# Shaping a nanobody against a DUF721 protein

The target is a DUF721 domain-containing protein from Bacteroidales. Its site is mostly helical, with a hydrophobic patch, a central arginine and a pair of acidic side chains.

Target sequence: MDRFFSDGGAGDRTGNAGVTGPRQGSVRMARKEAVPMDVLVSQYIKEMKLVNGLNRQRIFEAWDVASGAGGYTVNKYLKNGVLYCSISSSVVRNQLSFQKTRILELMNDFLLKDALFVRDEGKTVFVKDVVLR

Starting nanobody: EVQLVESGGGVVQPGGSLRLSCAASGFTISDYFLYWYRQAAGIERELIASISKRGSTEYVDSVKGRFTISRDNSENTMYLQMNSLRAEDTGLYYCAAAPPRPVLDDPPYWGQGTLVTVSS

A model of the two together, with the target as the first chain:
Amino acid sequence: MDRFFSDGGAGDRTGNAGVTGPRQGSVRMARKEAVPMDVLVSQYIKEMKLVNGLNRQRIFEAWDVASGAGGYTVNKYLKNGVLYCSISSSVVRNQLSFQKTRILELMNDFLLKDALFVRDEGKTVFVKDVVLR
Amino acid sequence: EVQLVESGGGVVQPGGSLRLSCAASGFTISDYFLYWYRQAAGIERELIASISKRGSTEYVDSVKGRFTISRDNSENTMYLQMNSLRAEDTGLYYCAAAPPRPVLDDPPYWGQGTLVTVSS
Repeated sequence: MDRFFSDGGAGDRTGNAGVTGPRQGSVRMARKEAVPMDVLVSQYIKEMKLVNGLNRQRIFEAWDVASGAGGYTVNKYLKNGVLYCSISSSVVRNQLSFQKTRILELMNDFLLKDALFVRDEGKTVFVKDVVLR
Repeated sequence: EVQLVESGGGVVQPGGSLRLSCAASGFTISDYFLYWYRQAAGIERELIASISKRGSTEYVDSVKGRFTISRDNSENTMYLQMNSLRAEDTGLYYCAAAPPRPVLDDPPYWGQGTLVTVSS
């Protein structure tokens, strides 16, 4: 199994490369015979990319909601459960830096209640840290 | 009028202990995020400990294991228990309280500070 996909930051993954939720929008096969292994691997990877991409967008929305700083945020990316935000104003960046624990709790509360965010049952921490640049 | 008033600062020898209090008036702390900051001479104010409305705590590495933040919602008061104090802990200690709303929409309330001096 190839390791050619980066983790997209969707929820806590305790060493499992898969998404545990049901698959949506599956490709319809022309016949009901066995699907070749390379096709199954390709379909699985595609579904993981879609879920991770959707979850990343929900995390970006959580940032805007929790911080109130969407208008000052020039760039965002997620890596290993850590959200990196580039803030255009040094005054705003300093204000946000004093409030990181508040931001993190507000973000994770938002994601916990978000119907569009795909998560493992019982997990309550989806963003571990925020780095302001 | 909303106020946070710190108390419990003083002069203590290295290795000693102090307990700081932060009494809130004009609002109830139960849904608020609570913080302790300190400021040494010539240095920016730094966050050292926080406690969320759920009781989740965080500490900077330099105080972890020595300081304990806590809250008592029935007394509308937050505390900082400081043990094994060191000379570098000397400074002005501030409490702060922030509502569970977007950070830039609702700035935190700040206290006036209480001085802690650790000297032999």

All structures and outcomes here come from computation, and none is a measurement. Each step alters the current lead, meaning the best design so far. Swapped residues always belong to the binder, whose binding loops are CDR1, CDR2 and CDR3; target residues are marked as such.

## CDR3 and the central arginine

Q: In CDR3, the backbones of Arg101 and Pro102 hydrogen-bond to target Arg102, while Val103 nestles against target Leu96 and Ile103. What happens to engagement with asparagine in place of Arg101, lysine in place of Pro102 and aspartate in place of Val103?

A: It is predicted to weaken, so the starting design stays. No reliable pose emerges, but putting a charge into valine's greasy surroundings is plausibly costly.

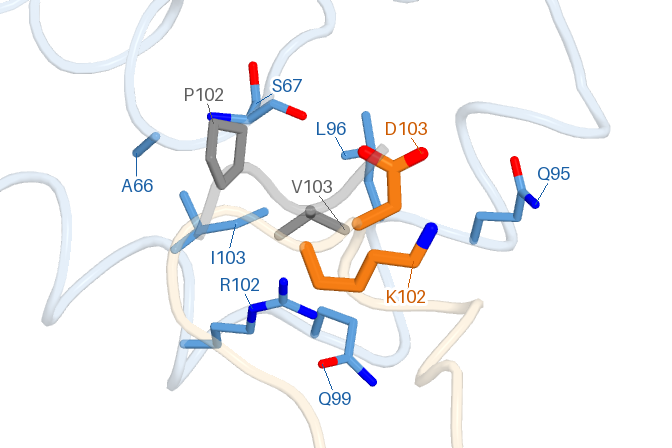
Aspartate at binder position 103 and lysine at 102 near target Leu96 and Arg102, with old side chains gray, new ones orange and target residues blue. Here and below, any dashes link polar atoms that lie close in one sampled model; the text follows the consensus of the predictions, so the two can differ.

Q: Pro99 and Pro102 offer their backbones to target Arg102, and Pro100 grazes target Leu106. True or false: tryptophan in place of Pro99, methionine in place of Pro100 and tyrosine in place of Pro102 would boost affinity.

A: False; predicted affinity drops. The binder's placement is uncertain, though losing these prolines together may loosen the loop.

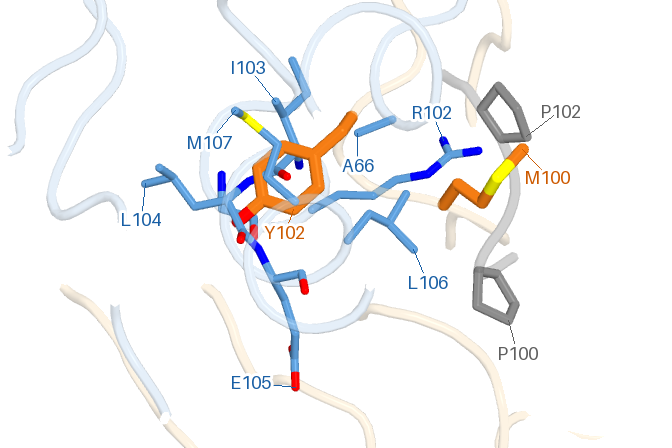
Tyrosine at binder position 102 and methionine at 100, with target Arg102 and Leu106.

Q: Phe33 in CDR1 rests against target Arg102, Glu105 and Leu106, while Arg101 and Pro102 bond to that same arginine. Is the binder worse with histidine in place of Phe33, glycine in place of Arg101 and glutamine in place of Pro102?

A: Yes, it is expected to bind worse. Poorer packing by the smaller, more polar ring is one guess, with no dependable structure to confirm it.

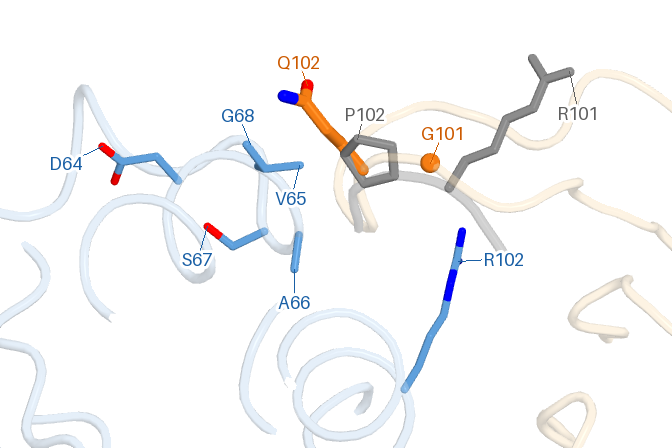
Glutamine at binder position 102 and glycine at 101, near target Ser67 and Arg102.

## The acidic pair and the hydrophobic patch

Q: Arg54 in CDR2 forms salt bridges with target Glu105 and Asp109. Pro100 skims target Leu106, and Arg101's backbone holds target Arg102. Does binding change with tyrosine in place of Arg54, isoleucine in place of Pro100 and glutamine in place of Arg101?

A: It seems to: modelled binding weakens. The new contacts are unresolved, but the target's acidic pair presumably loses its positive partner.

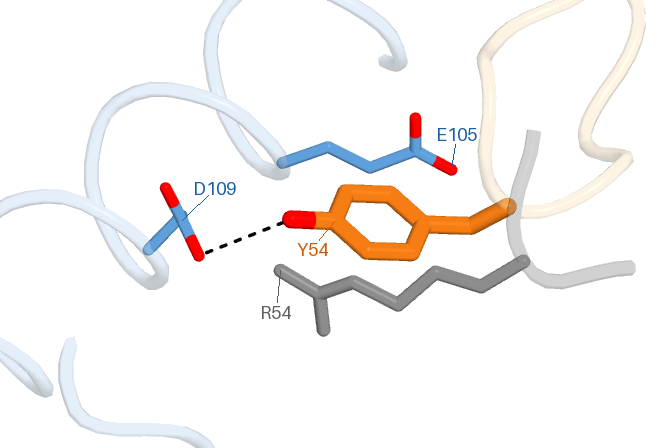
Tyrosine in place of binder Arg54, beside target Glu105 and Asp109.

Q: Lys53 only brushes target Glu105, Arg54 pairs with both acids, and Ser56 has no lasting contact. What would you predict for arginine in place of Lys53, tyrosine in place of Arg54 and alanine in place of Ser56?

A: Stronger engagement is predicted, and this becomes the current lead. Arg53 takes over both salt bridges, Tyr54 lies against target Glu105, and Ala56 remains free. Tyr54 also appears in the previous step, which suggests that it suits the site when a neighbor supplies the salt bridges.

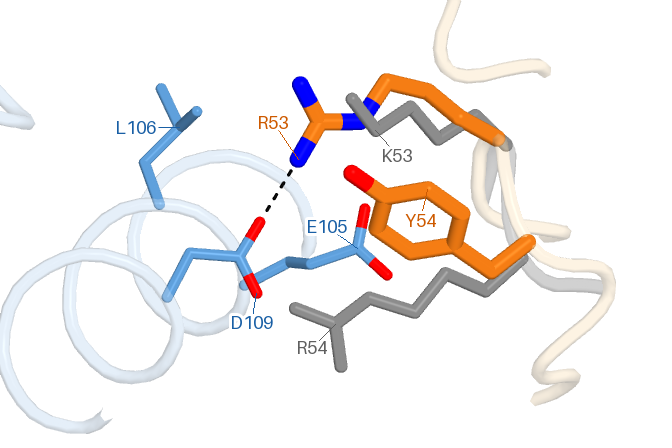
Tyrosine at binder position 54 and arginine at 53, with target Glu105, Leu106 and Asp109.

Q: Pro100 grazes target Leu106, Val103 sits in the hydrophobic patch, and Asp106's backbone bonds to target Arg102. True or false: leucine in place of Pro100, phenylalanine in place of Val103 and histidine in place of Asp106 would raise affinity.

A: False; computed affinity falls sharply. No convincing pose is found, perhaps because phenylalanine is too large for valine's niche.

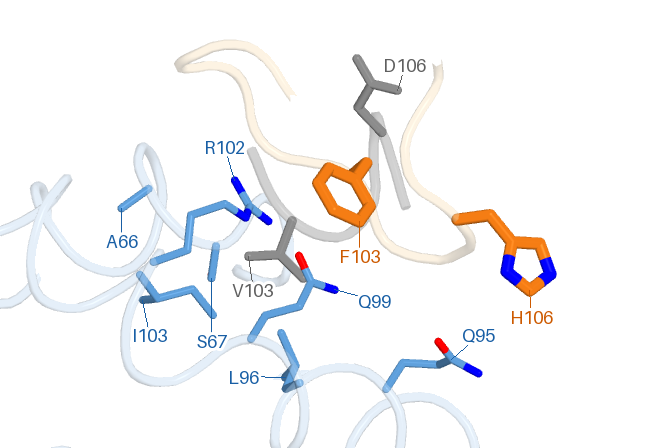
Phenylalanine at binder position 103 and histidine at 106, near target Leu96, Gln99 and Arg102.

## CDR2 along the helix

Q: Ser52 hydrogen-bonds to target Glu105, Glu58 hardly reaches target Thr101, and Arg101's backbone meets target Arg102. Is the binder worse than the current lead with threonine in place of Ser52, glutamine in place of Glu58 and glycine in place of Arg101?

A: No, it is predicted to bind better, and all three swaps carry forward. Thr52 keeps the hydrogen bond and adds packing against target Thr101 and Glu105. Gln58 bonds to the backbone of target Ser97 and Lys100 and leans on target Phe98. Gly101 keeps its backbone bond. Elsewhere, Arg53 contacts target Glu105 more fully, while target Arg102 gains a bond to binder Tyr35 and loses its contacts with binder Ala98 and Pro99.

Unlike glutamate, glutamine can donate hydrogen bonds to backbone carbonyls. That may contribute, although no swap is isolated here.

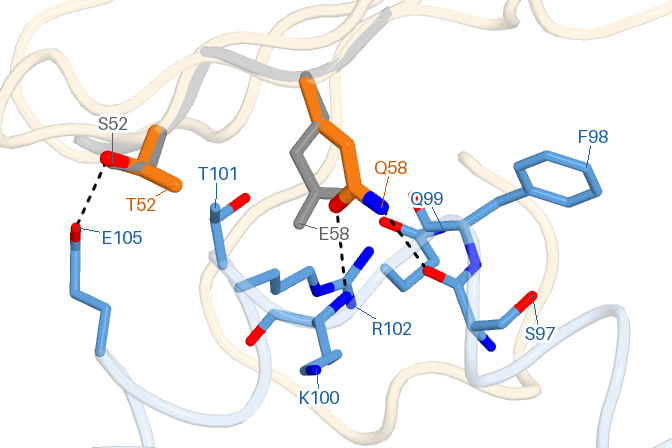
Glutamine at binder position 58 and threonine at 52, with target Ser97, Phe98, Thr101 and Glu105.

Q: Thr52 and Arg53 both hold target Glu105, and Ala56 now touches target Thr101. Do tyrosine in place of Thr52, methionine in place of Arg53 and histidine in place of Ala56 affect binding?

A: They seem to: predicted binding weakens greatly. The pose is uncertain, but methionine cannot form salt bridges, and the new rings may crowd the helix.

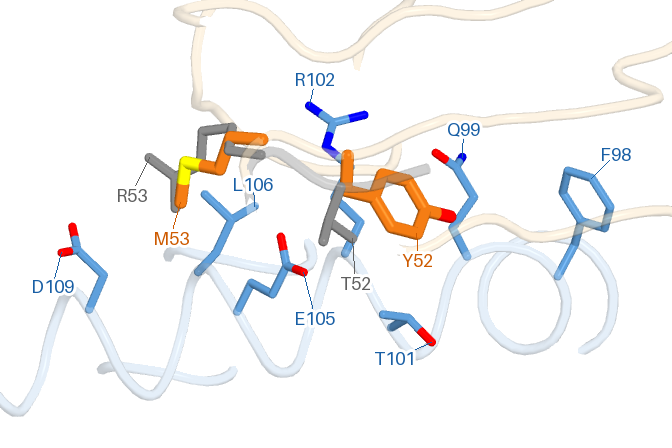
Tyrosine at binder position 52 and methionine at 53, near target Thr101, Glu105 and Asp109.

Q: Ser50 lightly touches target Phe98 and Thr101, Arg53 bridges the acids, and Tyr54 now hydrogen-bonds to target Asp109. What follows from glycine in place of Ser50, tyrosine in place of Arg53 and isoleucine in place of Tyr54?

A: Much weaker engagement is expected. No trustworthy arrangement appears, plausibly because the acidic pair loses both a countercharge and a hydrogen-bond donor.

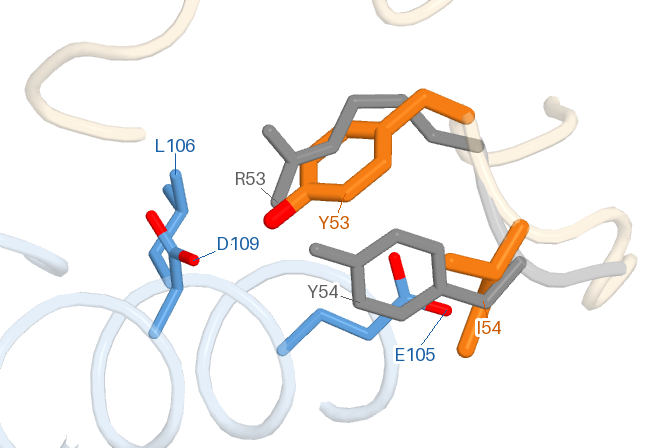
Tyrosine at binder position 53 and isoleucine at 54, beside target Glu105 and Asp109.

Q: Arg53 and Tyr54 face the acids, while Val103 contacts target Gln99 and Ile103. True or false: tyrosine in place of Arg53, glutamate in place of Tyr54 and glutamine in place of Val103 would improve affinity.

A: False; modelled affinity drops steeply. The contacts cannot be read with confidence, but glutamate probably repels the acids, and glutamine may be too polar for valine's place.

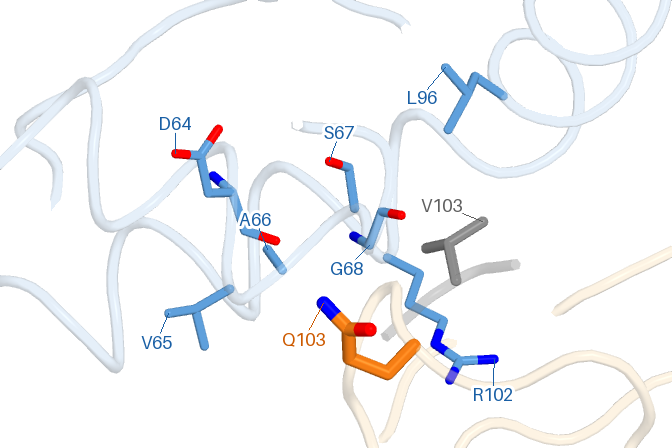
Glutamine in place of binder Val103, near target Ser67, Leu96 and Arg102.

## The CDR3 turn and the CDR2 flank

Q: Pro102 holds target Arg102 through its backbone. Does serine in place of Pro102 make a worse binder?

A: No, predicted binding improves, giving a new current lead, and this lone swap earns the credit. Ser102 keeps the backbone bond, and Pro99 regains its own to target Arg102. However, binder Val103 and Leu104 lose their backbone bonds to the target's Ala66–Ser67 stretch. The contacts do not clearly explain the gain; a small, more flexible residue may let the loop settle.

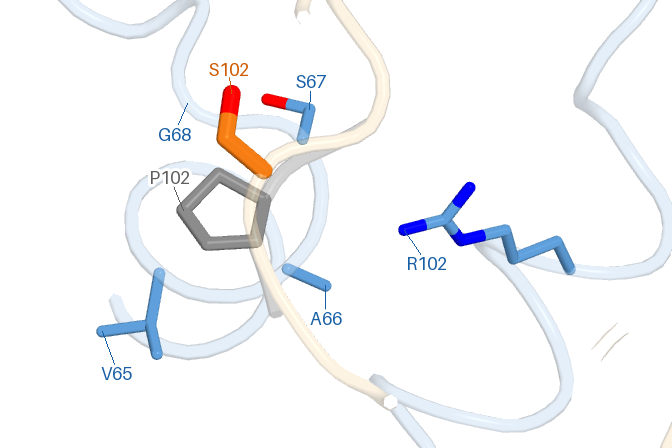
Serine in place of binder Pro102, with target Ala66, Ser67 and Arg102.

Q: Pro99's backbone also bonds to target Arg102. Does glycine in place of Pro99 affect binding?

A: It doesn't appear to: computed binding is about level, so proline stays. Glycine preserves the bond, though binder Leu104 loses touch with target Ala69. The ring itself seems to matter little here.

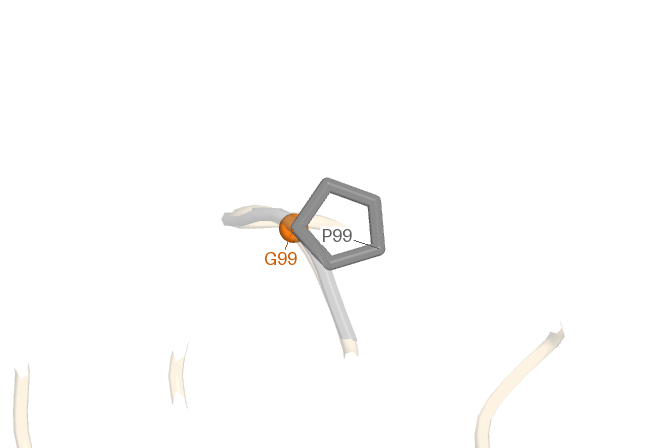
Glycine in place of binder Pro99, with no target residue near enough to draw.

Q: Arg53 pairs with the acids, and the backbones of Gly101 and Ser102 hold target Arg102. What do you expect from histidine in place of Arg53, phenylalanine in place of Gly101 and glutamine in place of Ser102?

A: Far weaker engagement is predicted, without a settled pose. Histidine, shorter and mostly neutral, is probably a poor substitute for arginine, and extra bulk may distort the turn.

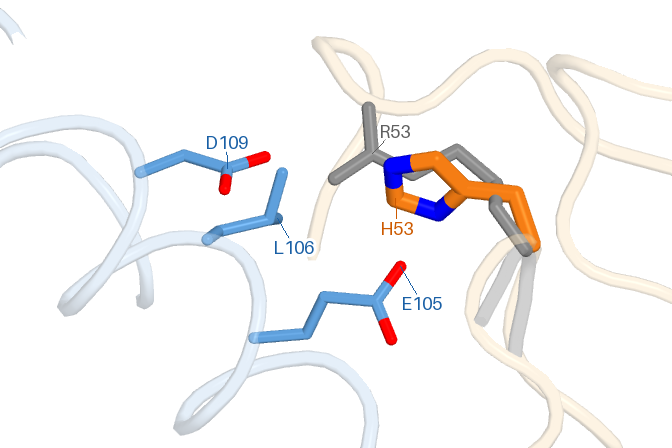
Histidine in place of binder Arg53, near target Glu105, Leu106 and Asp109.

Q: Gln58 bonds to the backbone of target Ser97, Lys100 and Thr101, Ser102 holds target Arg102, and Val103 fits against target Ile103. True or false: lysine in place of Gln58, lysine in place of Ser102 and isoleucine in place of Val103 would boost affinity.

A: False; predicted affinity falls a long way. Lys58 still rests on target Phe98 but loses the hydrogen bonds, and Lys102 scarcely reaches target Arg102, perhaps through charge repulsion. Ile103 keeps valine's contacts, making the lysines the likelier cause.

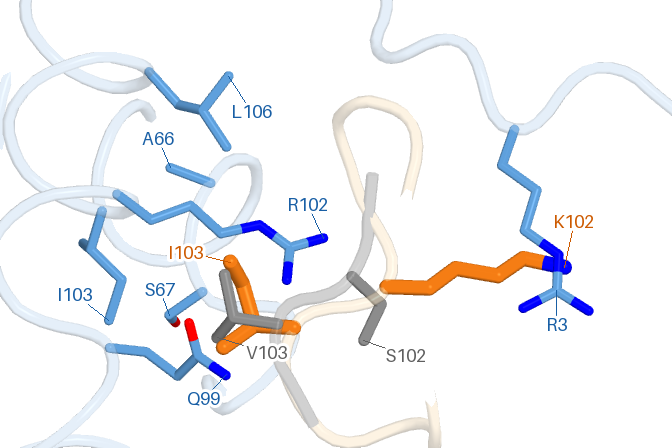
Isoleucine at binder position 103 and lysine at 102, with target Ser67, Gln99, Arg102 and Ile103.

Q: Ser50 brushes target Phe98, Thr52 bonds to target Glu105, and Leu104 lies among target Tyr72, Val92 and Leu96. Is the binder worse with tryptophan in place of Ser50, glutamate in place of Thr52 and arginine in place of Leu104?

A: Yes, it is modelled to bind far worse. No reliable structure results, but an acid facing an acid and a charge in the hydrophobic patch are both likely penalties.

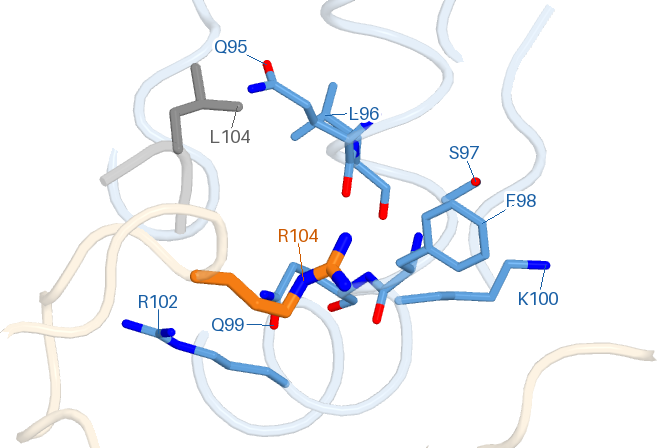
Arginine in place of binder Leu104, near target Gln95, Leu96 and Gln99.

## What this target wants

The best design is the one that adds Ser102 to Thr52, Arg53, Tyr54, Ala56, Gln58 and Gly101. It is predicted to bind far better than the start, with moderate confidence in its modelled interface.

Final nanobody: EVQLVESGGGVVQPGGSLRLSCAASGFTISDYFLYWYRQAAGIERELIASITRYGATQYVDSVKGRFTISRDNSENTMYLQMNSLRAEDTGLYYCAAAPPGSVLDDPPYWGQGTLVTVSS

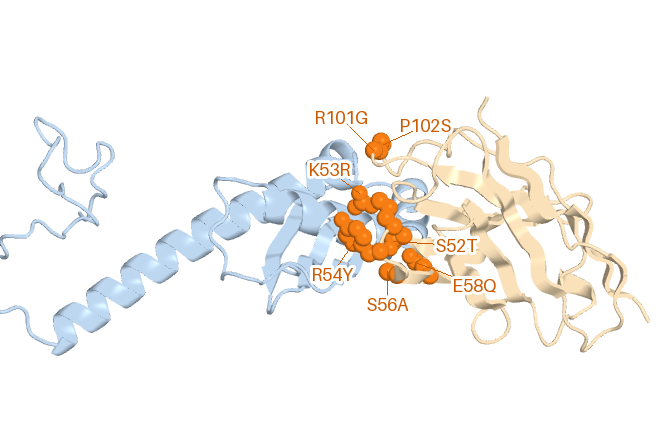
The whole final complex, with the target pale blue, the binder pale orange and side chains that differ from the start as orange spheres.

In CDR2, the predictions favor an arginine facing target Glu105 and Asp109, here Arg53 with Tyr54 beside it. They also favor a small hydroxyl-bearing residue at binder position 52 and an amide at 58 that reaches the target's backbone.

In CDR3, they favor a turn that presents its backbone to target Arg102, with glycine at 101 and serine at 102; either proline or glycine serves at 99. The aliphatic binder residues Val103 and Leu104 cover the hydrophobic patch. Binder Phe33 and Tyr35 help surround target Arg102, while framework Leu47 and Val60 meet target Phe98.

The predictions disfavor designs that remove Arg53, put acids opposite the acidic pair, place charges at binder positions 103 or 104, or load positions 100 to 102 with larger side chains. These warnings come from combined swaps, so each remains an inference, and only serine at 102 shows a predicted benefit on its own.